# Side-chain replacements in an antibody Fv against a Pseudomonas phage tail assembly protein

Target, a phage tail assembly protein from Pseudomonas: MPSWLSVTTDQAVVTLTCPSEINGVSVDKLPLRSPTVGDVRAANRDAAGDAEQRELVLFASLAGAPIADLEGLKLVDFNRLQAGYFRMDQDDGI

Starting Fv, with heavy (HC) and light (LC) chains each numbered sequentially: VH: QVQLQESGPGLVAPSQSLSITCTVSGFSLTIYFINWVRQPPGKGLEWLGMIEADGETDYNSALKSRLSISKDNSKSQVFLKMNSLHTDDTARYYCARLTLMGIDYWGQGTTLTVSS VL: DIVLTQSPASLSASVGETVTITCRASGNVKLHLAWYQQKQGKSPQLLVYYASSLADGVPSRFSGSGSGTQYSLKINSLQPDDFGSYYCQHYSWFPQTFGGGTKLEIK

Computed backbone of the complex, before any changes:
Amino acid sequence: MPSWLSVTTDQAVVTLTCPSEINGVSVDKLPLRSPTVGDVRAANRDAAGDAEQRELVLFASLAGAPIADLEGLKLVDFNRLQAGYFRMDQDDGI
Amino acid sequence: QVQLQESGPGLVAPSQSLSITCTVSGFSLTIYFINWVRQPPGKGLEWLGMIEADGETDYNSALKSRLSISKDNSKSQVFLKMNSLHTDDTARYYCARLTLMGIDYWGQGTTLTVSS
Amino acid sequence: DIVLTQSPASLSASVGETVTITCRASGNVKLHLAWYQQKQGKSPQLLVYYASSLADGVPSRFSGSGSGTQYSLKINSLQPDDFGSYYCQHYSWFPQTFGGGTKLEIK
Repeated sequence: MPSWLSVTTDQAVVTLTCPSEINGVSVDKLPLRSPTVGDVRAANRDAAGDAEQRELVLFASLAGAPIADLEGLKLVDFNRLQAGYFRMDQDDGI
Repeated sequence: QVQLQESGPGLVAPSQSLSITCTVSGFSLTIYFINWVRQPPGKGLEWLGMIEADGETDYNSALKSRLSISKDNSKSQVFLKMNSLHTDDTARYYCARLTLMGIDYWGQGTTLTVSS
Repeated sequence: DIVLTQSPASLSASVGETVTITCRASGNVKLHLAWYQQKQGKSPQLLVYYASSLADGVPSRFSGSGSGTQYSLKINSLQPDDFGSYYCQHYSWFPQTFGGGTKLEIK
């Protein structure tokens, strides 16, 4: 588990390398909730076949923030969201 | 026009090392993750490992001691190295683009035969 | 590591039939399950991701379903182009794993 990532049953909290403005507030951590089927379907529908847009729409929904705020992240911090996504929802046991 | 193309040696002797290059076009390695997957003749798919957009890697647990994945973002290339080859490593090797929505594009694969 | 068990390992069916392939996970994969089609001699192609979402360009006669440890791929009204192998895959946390595959042959 990377030092900048904290995963619970309900969310992944990503520590950003650079404070960013999310919902009008400067933050250094960004919580992503676990996706639902509805979140994934909405991202697929709203992105119109564009894979990068699909990821932005999904992260915006999971973070509870506008897409424009996610577009404002540094690339390294966007990569942290991607890595967090693949590590969230881990098996809690056997 | 997303494309991935594997290039490798074709035939290698046991105990030697494998090196395969995946050249990508139509997308940036600074945004997308790359999976490596192999398929022995007549058998199923086996995940070997992956490299994240930031260069972090993860590997199949059984093969981890023999595998290394790296990349050169500026050349749009991803590299798979496997040491101490066995005849059981004979397979078609794929690189593939991993997104949050699964593996959406695959290379055509390159065949490795490990034989004396 | 999550082990995915597909069944059946092979099946024969006629054009126009409906078939269902199942994938059972050794632990809860929480909808992080994809399905791939591989025609003989070709690379795999994504059909379904996140258990039930169709990939771009996939016909609506394909559908995925399931949750937890039990997942299915259904193919309605089989077409000649649908024959080949099908794999499920858990694709979120690492290591990722594939099911053993299901070979769908023309009867």

All structures and binding outcomes described here were predicted by computation, and none is an experimental measurement.

## LC Y50N

LC Tyr50, in CDR-L2, lay against target Pro35, Val37 and Val40 and hydrogen-bonded to the Pro35 backbone. Its replacement with asparagine ranked lower than the starting design, which remained the current lead.

LC Asn50 reached only Val40, and hydrogen bonds from HC Leu100 to target Tyr85 and from LC His32 to target Asp89 also disappeared. A short amide probably could not both cover this nonpolar patch and reach the backbone as tyrosine had.

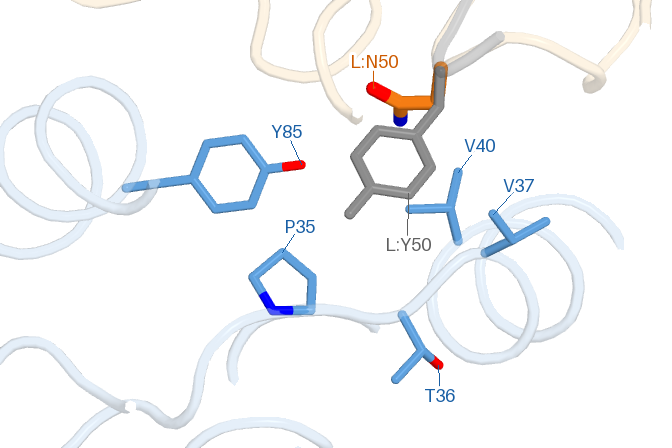
LC Y50N beside target Pro35, Val37 and Val40, with the old side chain in gray, the new one in orange and target residues in blue. In every panel, a dashed line is a polar contact in that particular model; the text follows the consensus of the predictions, so the two can differ.

## HC T30S and HC R97F

HC Thr30, in CDR-H1, made a backbone hydrogen bond to target Asn79, while HC Arg97, in CDR-H3, only grazed target Ala51. The mutant carrying serine and phenylalanine at these positions ranked far lower and was discarded.

No reliable binding geometry emerged. Serine can make the same backbone bond as threonine, so suspicion fell on the loss of arginine, which often supports CDR-H3 from its base, but neither replacement was tested alone.

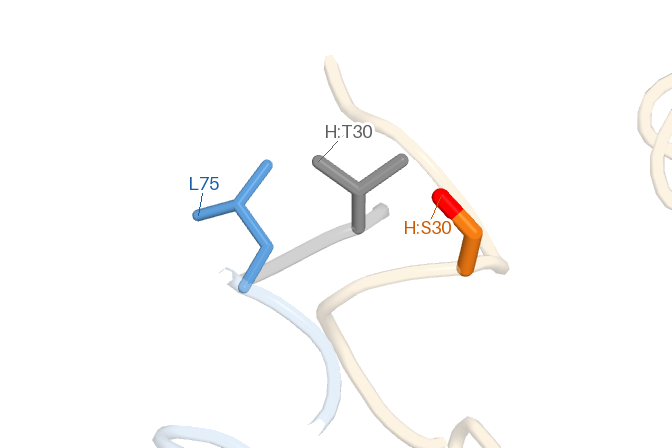
HC T30S shown with target Leu75.

## HC D54Q

HC Asp54, in CDR-H2, made only marginal contact with target Asn79. With glutamine in its place, the mutant outperformed the current lead in silico and succeeded it.

HC Gln54 hydrogen-bonded to Asn79 and rested against both that residue and Val76 on the same helix. HC Ala53 also came to touch Asn79, and HC Phe33 reached target Ala83. The extra methylene probably brought a neutral amide, able to donate and accept hydrogen bonds, within reach of the target's own amide.

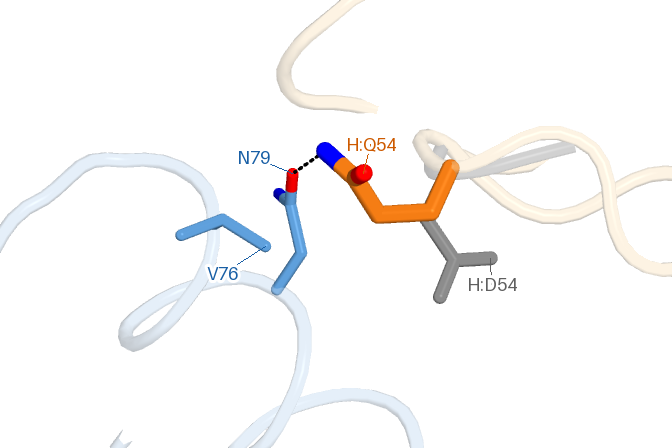
HC D54Q with target Val76 and Asn79.

## HC R97T and LC S92Y

HC Arg97, at the edge of target Ala51, became threonine. LC Ser92, a CDR-L3 residue that brushed target Tyr85 and Phe86, became tyrosine. Together they ranked far below the current lead and were dropped.

The mutant could not be placed on the target with any certainty. Tyrosine may have crowded the target's aromatic pair, or removing arginine may have unsettled CDR-H3.

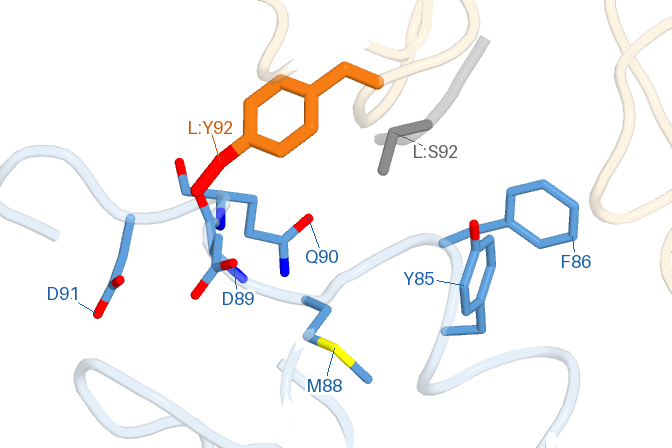
LC S92Y alongside target Tyr85, Phe86 and Asp89.

## HC L100W and LC Y91R

HC Leu100, in CDR-H3, nestled among target Glu55, Phe59, Tyr85 and Phe86, with its backbone hydrogen-bonded to Glu55. It was changed to tryptophan, and LC Tyr91, which skimmed Phe86 from CDR-L3, to arginine. This mutant underperformed by a wide margin in silico and was not kept.

HC Trp100 lost Phe59, Phe86 and the backbone bond, reaching instead toward target Val40, Arg54 and Leu58. LC Arg91 gained hydrogen bonds to target Phe86 and Gln90, but CDR-H2 lost contacts with Val76 and Asn79. The indole may have been too large for the leucine's niche, though a new charge beside Phe86 could also have been costly.

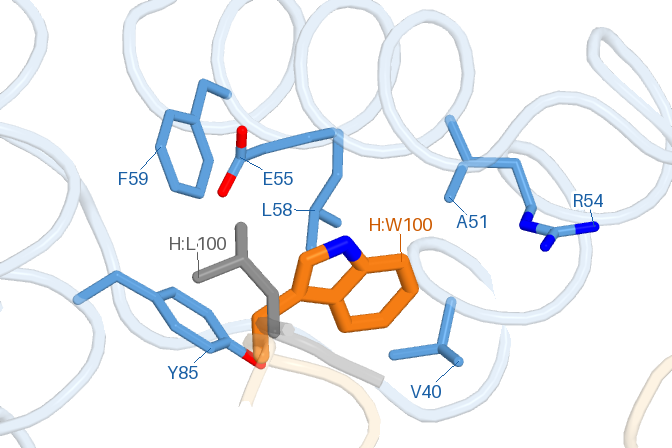
HC L100W among target Arg54, Glu55, Leu58, Phe59 and Tyr85.

## HC E52H and LC Y49L

HC Glu52, in CDR-H2, formed a salt bridge with target Arg87. LC Tyr49, a framework residue, touched target Val40 and hydrogen-bonded to Asn44. Changing them to histidine and leucine, respectively, gave a much lower rank, and the current lead stood.

Neither new residue held a lasting contact with the target, and LC Tyr50 lost its bond to Pro35. Histidine lacks the negative charge that complements arginine, and leucine has no hydroxyl to offer asparagine, so either loss could have contributed.

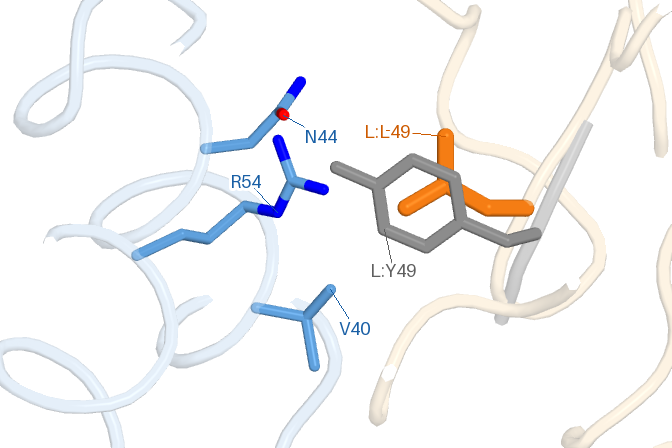
LC Y49L near target Val40, Asn44 and Arg54.

## HC Y32F and HC L100H

HC Tyr32, in CDR-H1, leaned on target Ala51 and Glu52 and hydrogen-bonded to the latter's backbone. It became phenylalanine, while HC Leu100, next to target Phe59 and Phe86, became histidine. The pair ranked far lower than the current lead and was set aside.

HC Phe32 kept its packing but, lacking a hydroxyl, lost the hydrogen bond. HC His100 gave up Phe59, Phe86 and the backbone bond to Glu55, shifting toward target Arg54 and Leu58. The resemblance to tryptophan suggested that rings fitted this site poorly.

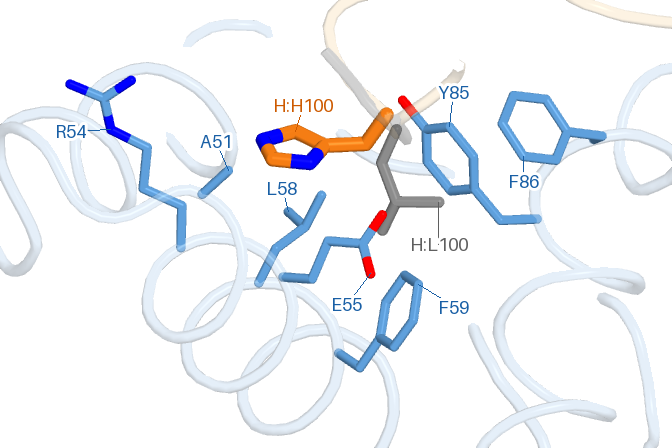
HC L100H with target Arg54, Glu55, Phe59, Tyr85 and Phe86.

## HC R97H and LC Y91L

Histidine replaced HC Arg97 and leucine replaced LC Tyr91, residues that had only glancing contact with target Ala51 and Phe86, respectively. In silico, the mutant underperformed heavily, leaving the current lead in place.

HC His97 made no persistent target contact, and LC Leu91 still only skimmed Phe86. LC Trp93 lost its backbone bond to Phe86 and HC Met101 lost target Leu58, although other contacts formed nearby. These shifts did not readily explain so large a drop; the original residues may have helped to shape their loops.

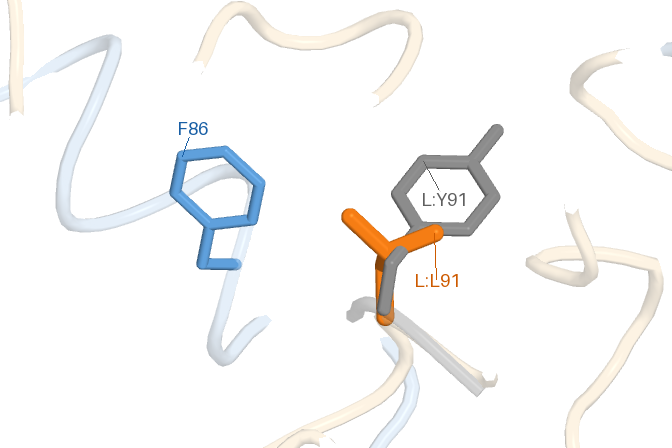
LC Y91L next to target Phe86.

## HC Y32M and LC S53K

HC Tyr32, against target Ala51 and Glu52, was exchanged for methionine. LC Ser53, a CDR-L2 residue on the fringe of target Val40 and Arg41, was exchanged for lysine. The result ranked lower and was not carried forward.

HC Met32 preserved the packing without the hydrogen bond to target Glu52. LC Lys53 brought a positive charge close to Arg41, and neighboring LC Ser52 lost its hydrogen bond to that arginine. Charge repulsion was a plausible cause, although the methionine may have shared the blame.

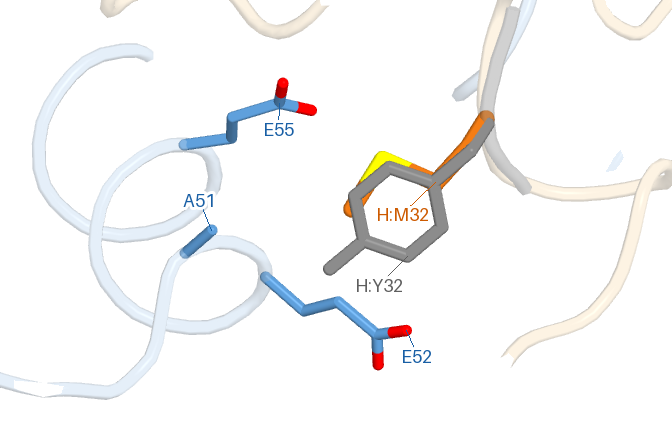
HC Y32M with target Ala51, Glu52 and Glu55.

## LC Y50L and LC S52V

In CDR-L2, LC Tyr50 covered target Pro35, Val37 and Val40, and LC Ser52 hydrogen-bonded to target Arg41. Leucine and valine in their respective places ranked far below the current lead and were rejected.

LC Leu50 retained only Val40, just as asparagine had, and LC Val52 made no stable contact. Both hydroxyl groups were gone, along with their hydrogen bonds. Hydrophobicity alone apparently did not satisfy this surface, which also offered polar partners.

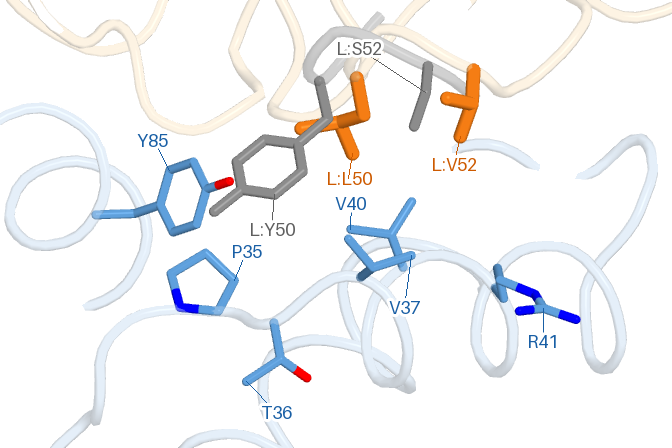
LC Y50L and LC S52V facing target Pro35, Val37, Val40 and Arg41.

## HC Q54S and LC K30N

HC Gln54, which engaged target Val76 and Asn79, was shortened to serine. LC Lys30, lying against target Asp89 from CDR-L1, became asparagine. This combination underperformed in silico, so both residues were retained as before.

LC Asn30 stayed against Asp89 and added a hydrogen bond to its backbone. HC Ser54, however, scarcely reached Asn79, and HC Ala53 lost that contact too. The pattern recalled the original aspartate and suggested that HC position 54 needed length, though losing a positive charge near an acidic target loop may also have mattered.

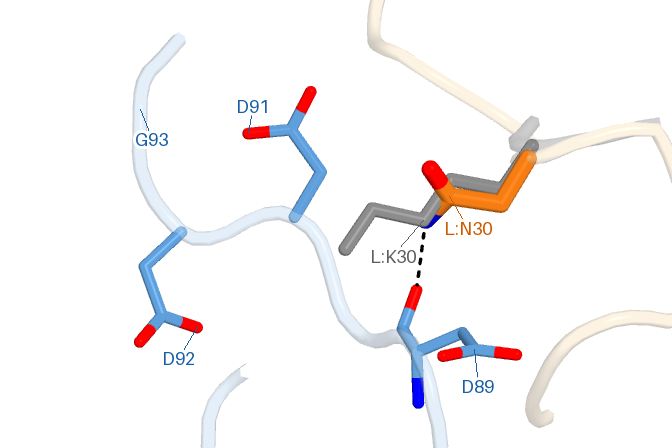
LC K30N beside target Asp89, Asp91 and Asp92.

## HC F33K and HC D104F

HC Phe33, in CDR-H1, sat against target Gln82, Ala83 and Phe86, whereas HC Asp104, in CDR-H3, lightly touched target Ala51. They became lysine and phenylalanine, respectively. The mutant ranked far lower and went no further.

The prediction yielded no dependable arrangement of the complex. Lysine would have put a charge on a largely nonpolar patch, and an aspartate at the base of CDR-H3 often pairs with an arginine such as HC Arg97. Either disruption might have sufficed.

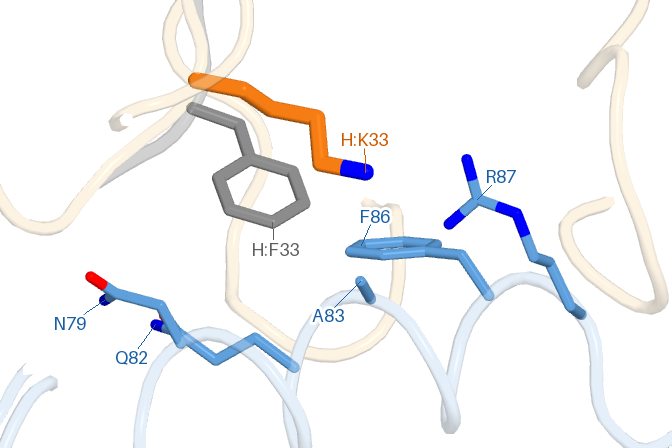
HC F33K, overlaid on the earlier design's pose, with target Gln82, Ala83 and Phe86.

## HC L100V and LC S53T

Valine replaced HC Leu100 among target Glu55, Phe59, Tyr85 and Phe86, and threonine replaced LC Ser53 at the margin of target Val40 and Arg41. The mutant ranked higher and became the current lead.

Unlike tryptophan and histidine, HC Val100 preserved the leucine's contacts, including the backbone bond to Glu55. LC Thr53 settled against Val40, Arg41 and Asn44, its extra methyl group probably filling space without lysine's charge. LC Tyr49 also gained packing with Asn44, and LC Ser92 a hydrogen bond to the Phe86 backbone. The gain could not be assigned to either replacement alone.

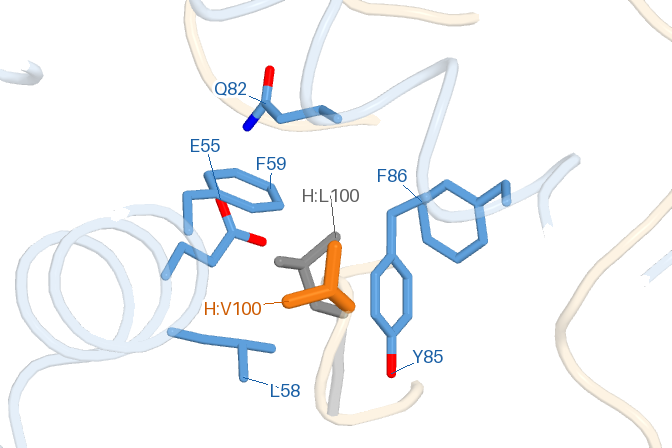
HC L100V among target Glu55, Phe59, Tyr85 and Phe86.

## HC A53P and LC S92G

HC Ala53, touching target Asn79 from CDR-H2, became proline, and LC Ser92, now bonded to the backbone of target Phe86, became glycine. This pair outperformed the current lead in silico and was carried forward.

HC Pro53 kept the Asn79 contact, while LC Gly92 lost the hydrogen bond and only brushed target Tyr85 and Phe86. LC His32 gained a hydrogen bond to Tyr85 and contact with Asp89, but HC Gln54 left target Val76 and HC Phe33 left Ala83. These exchanges did not clearly explain the gain. Proline may have stiffened its loop, or glycine may have allowed a closer fit.

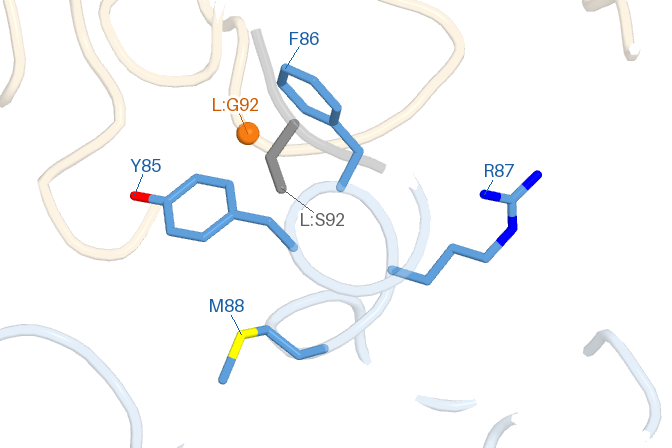
LC S92G near target Tyr85, Phe86 and Arg87.

## HC E52W and LC H32R

HC Glu52, the salt-bridge partner of target Arg87, was changed to tryptophan. LC His32, which engaged target Tyr85 and Asp89 from CDR-L1, was changed to arginine. The mutant fell far lower in rank, and the current lead was unchanged.

HC Trp52 lay against target Ala83 and Arg87 without the charge pair, and HC Pro53 lost Asn79. LC Arg32 formed a salt bridge with Asp89 and bonded to the Tyr85 backbone. As with histidine at HC position 52, losing the acid was a likely cost, and the new salt bridge did not rescue the mutant.

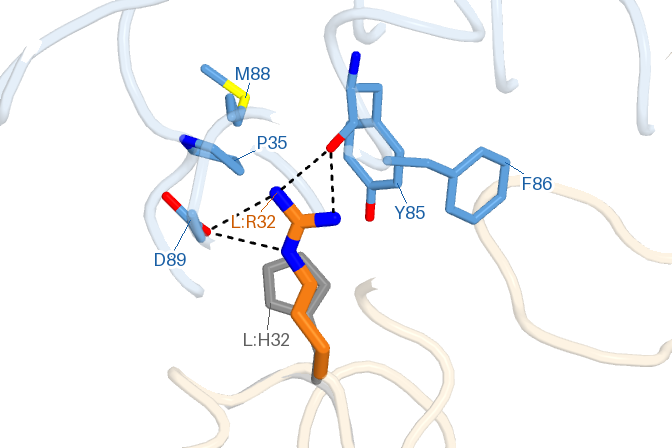
LC H32R with target Tyr85 and Asp89.

## HC F33W

HC Phe33, resting on target Gln82 and Phe86, was enlarged to tryptophan. This single replacement underperformed in silico and was not adopted.

HC Trp33 kept both contacts and added target Ala83, so the contacts alone did not account for the decline. The larger ring may have strained an already snug fit.

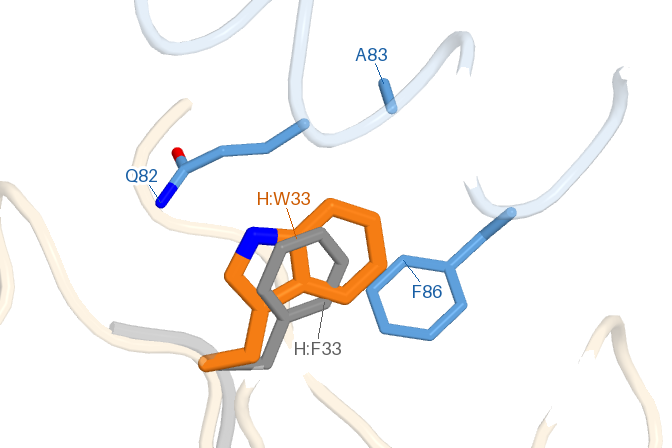
HC F33W against target Gln82, Ala83 and Phe86.

## The final design

The best design combined HC A53P, D54Q and L100V with LC S53T and S92G. It ranked far higher than the starting Fv, and its interface was predicted with confidence.

Final sequence: VH: QVQLQESGPGLVAPSQSLSITCTVSGFSLTIYFINWVRQPPGKGLEWLGMIEPQGETDYNSALKSRLSISKDNSKSQVFLKMNSLHTDDTARYYCARLTVMGIDYWGQGTTLTVSS VL: DIVLTQSPASLSASVGETVTITCRASGNVKLHLAWYQQKQGKSPQLLVYYASTLADGVPSRFSGSGSGTQYSLKINSLQPDDFGSYYCQHYGWFPQTFGGGTKLEIK

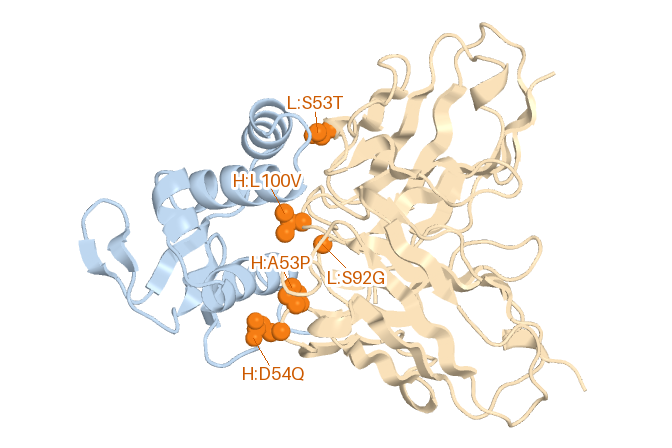
The final complex, with the target in pale blue, the Fv in pale orange and side chains that differ from the start as orange spheres.

## What the predictions favored

The predictions favored a close, nonpolar fit around target Phe59, Tyr85 and Phe86. This meant a branched aliphatic residue, valine or leucine, at HC position 100 and phenylalanine at HC position 33, with HC Leu98 and LC Phe94 also against Phe86. Target Pro35, Val37 and Val40 were best covered by LC Tyr50.

Around this core, the favored polar groups matched their partners in reach and charge. HC Gln54 met target Asn79, HC Glu52 paired with target Arg87, and LC His32 engaged target Tyr85 and Asp89. Along the target helix bearing Arg41 and Asn44, the preferred residues were the neutral, hydroxyl-bearing LC Tyr49, Ser52 and Thr53. The best design also had proline at HC position 53 and glycine at LC position 92, although these were tested only together.

Single replacements argued against asparagine at LC position 50 and tryptophan at HC position 33. Paired replacements argued, less directly, against rings at HC position 100, a positive charge beside target Arg41, and removal of the acid facing Arg87. Every mutant that altered HC Arg97, HC Asp104 or LC Tyr91 ranked far lower, always with a second replacement present, so the predictions favored leaving these residues intact despite their slight contact with the target.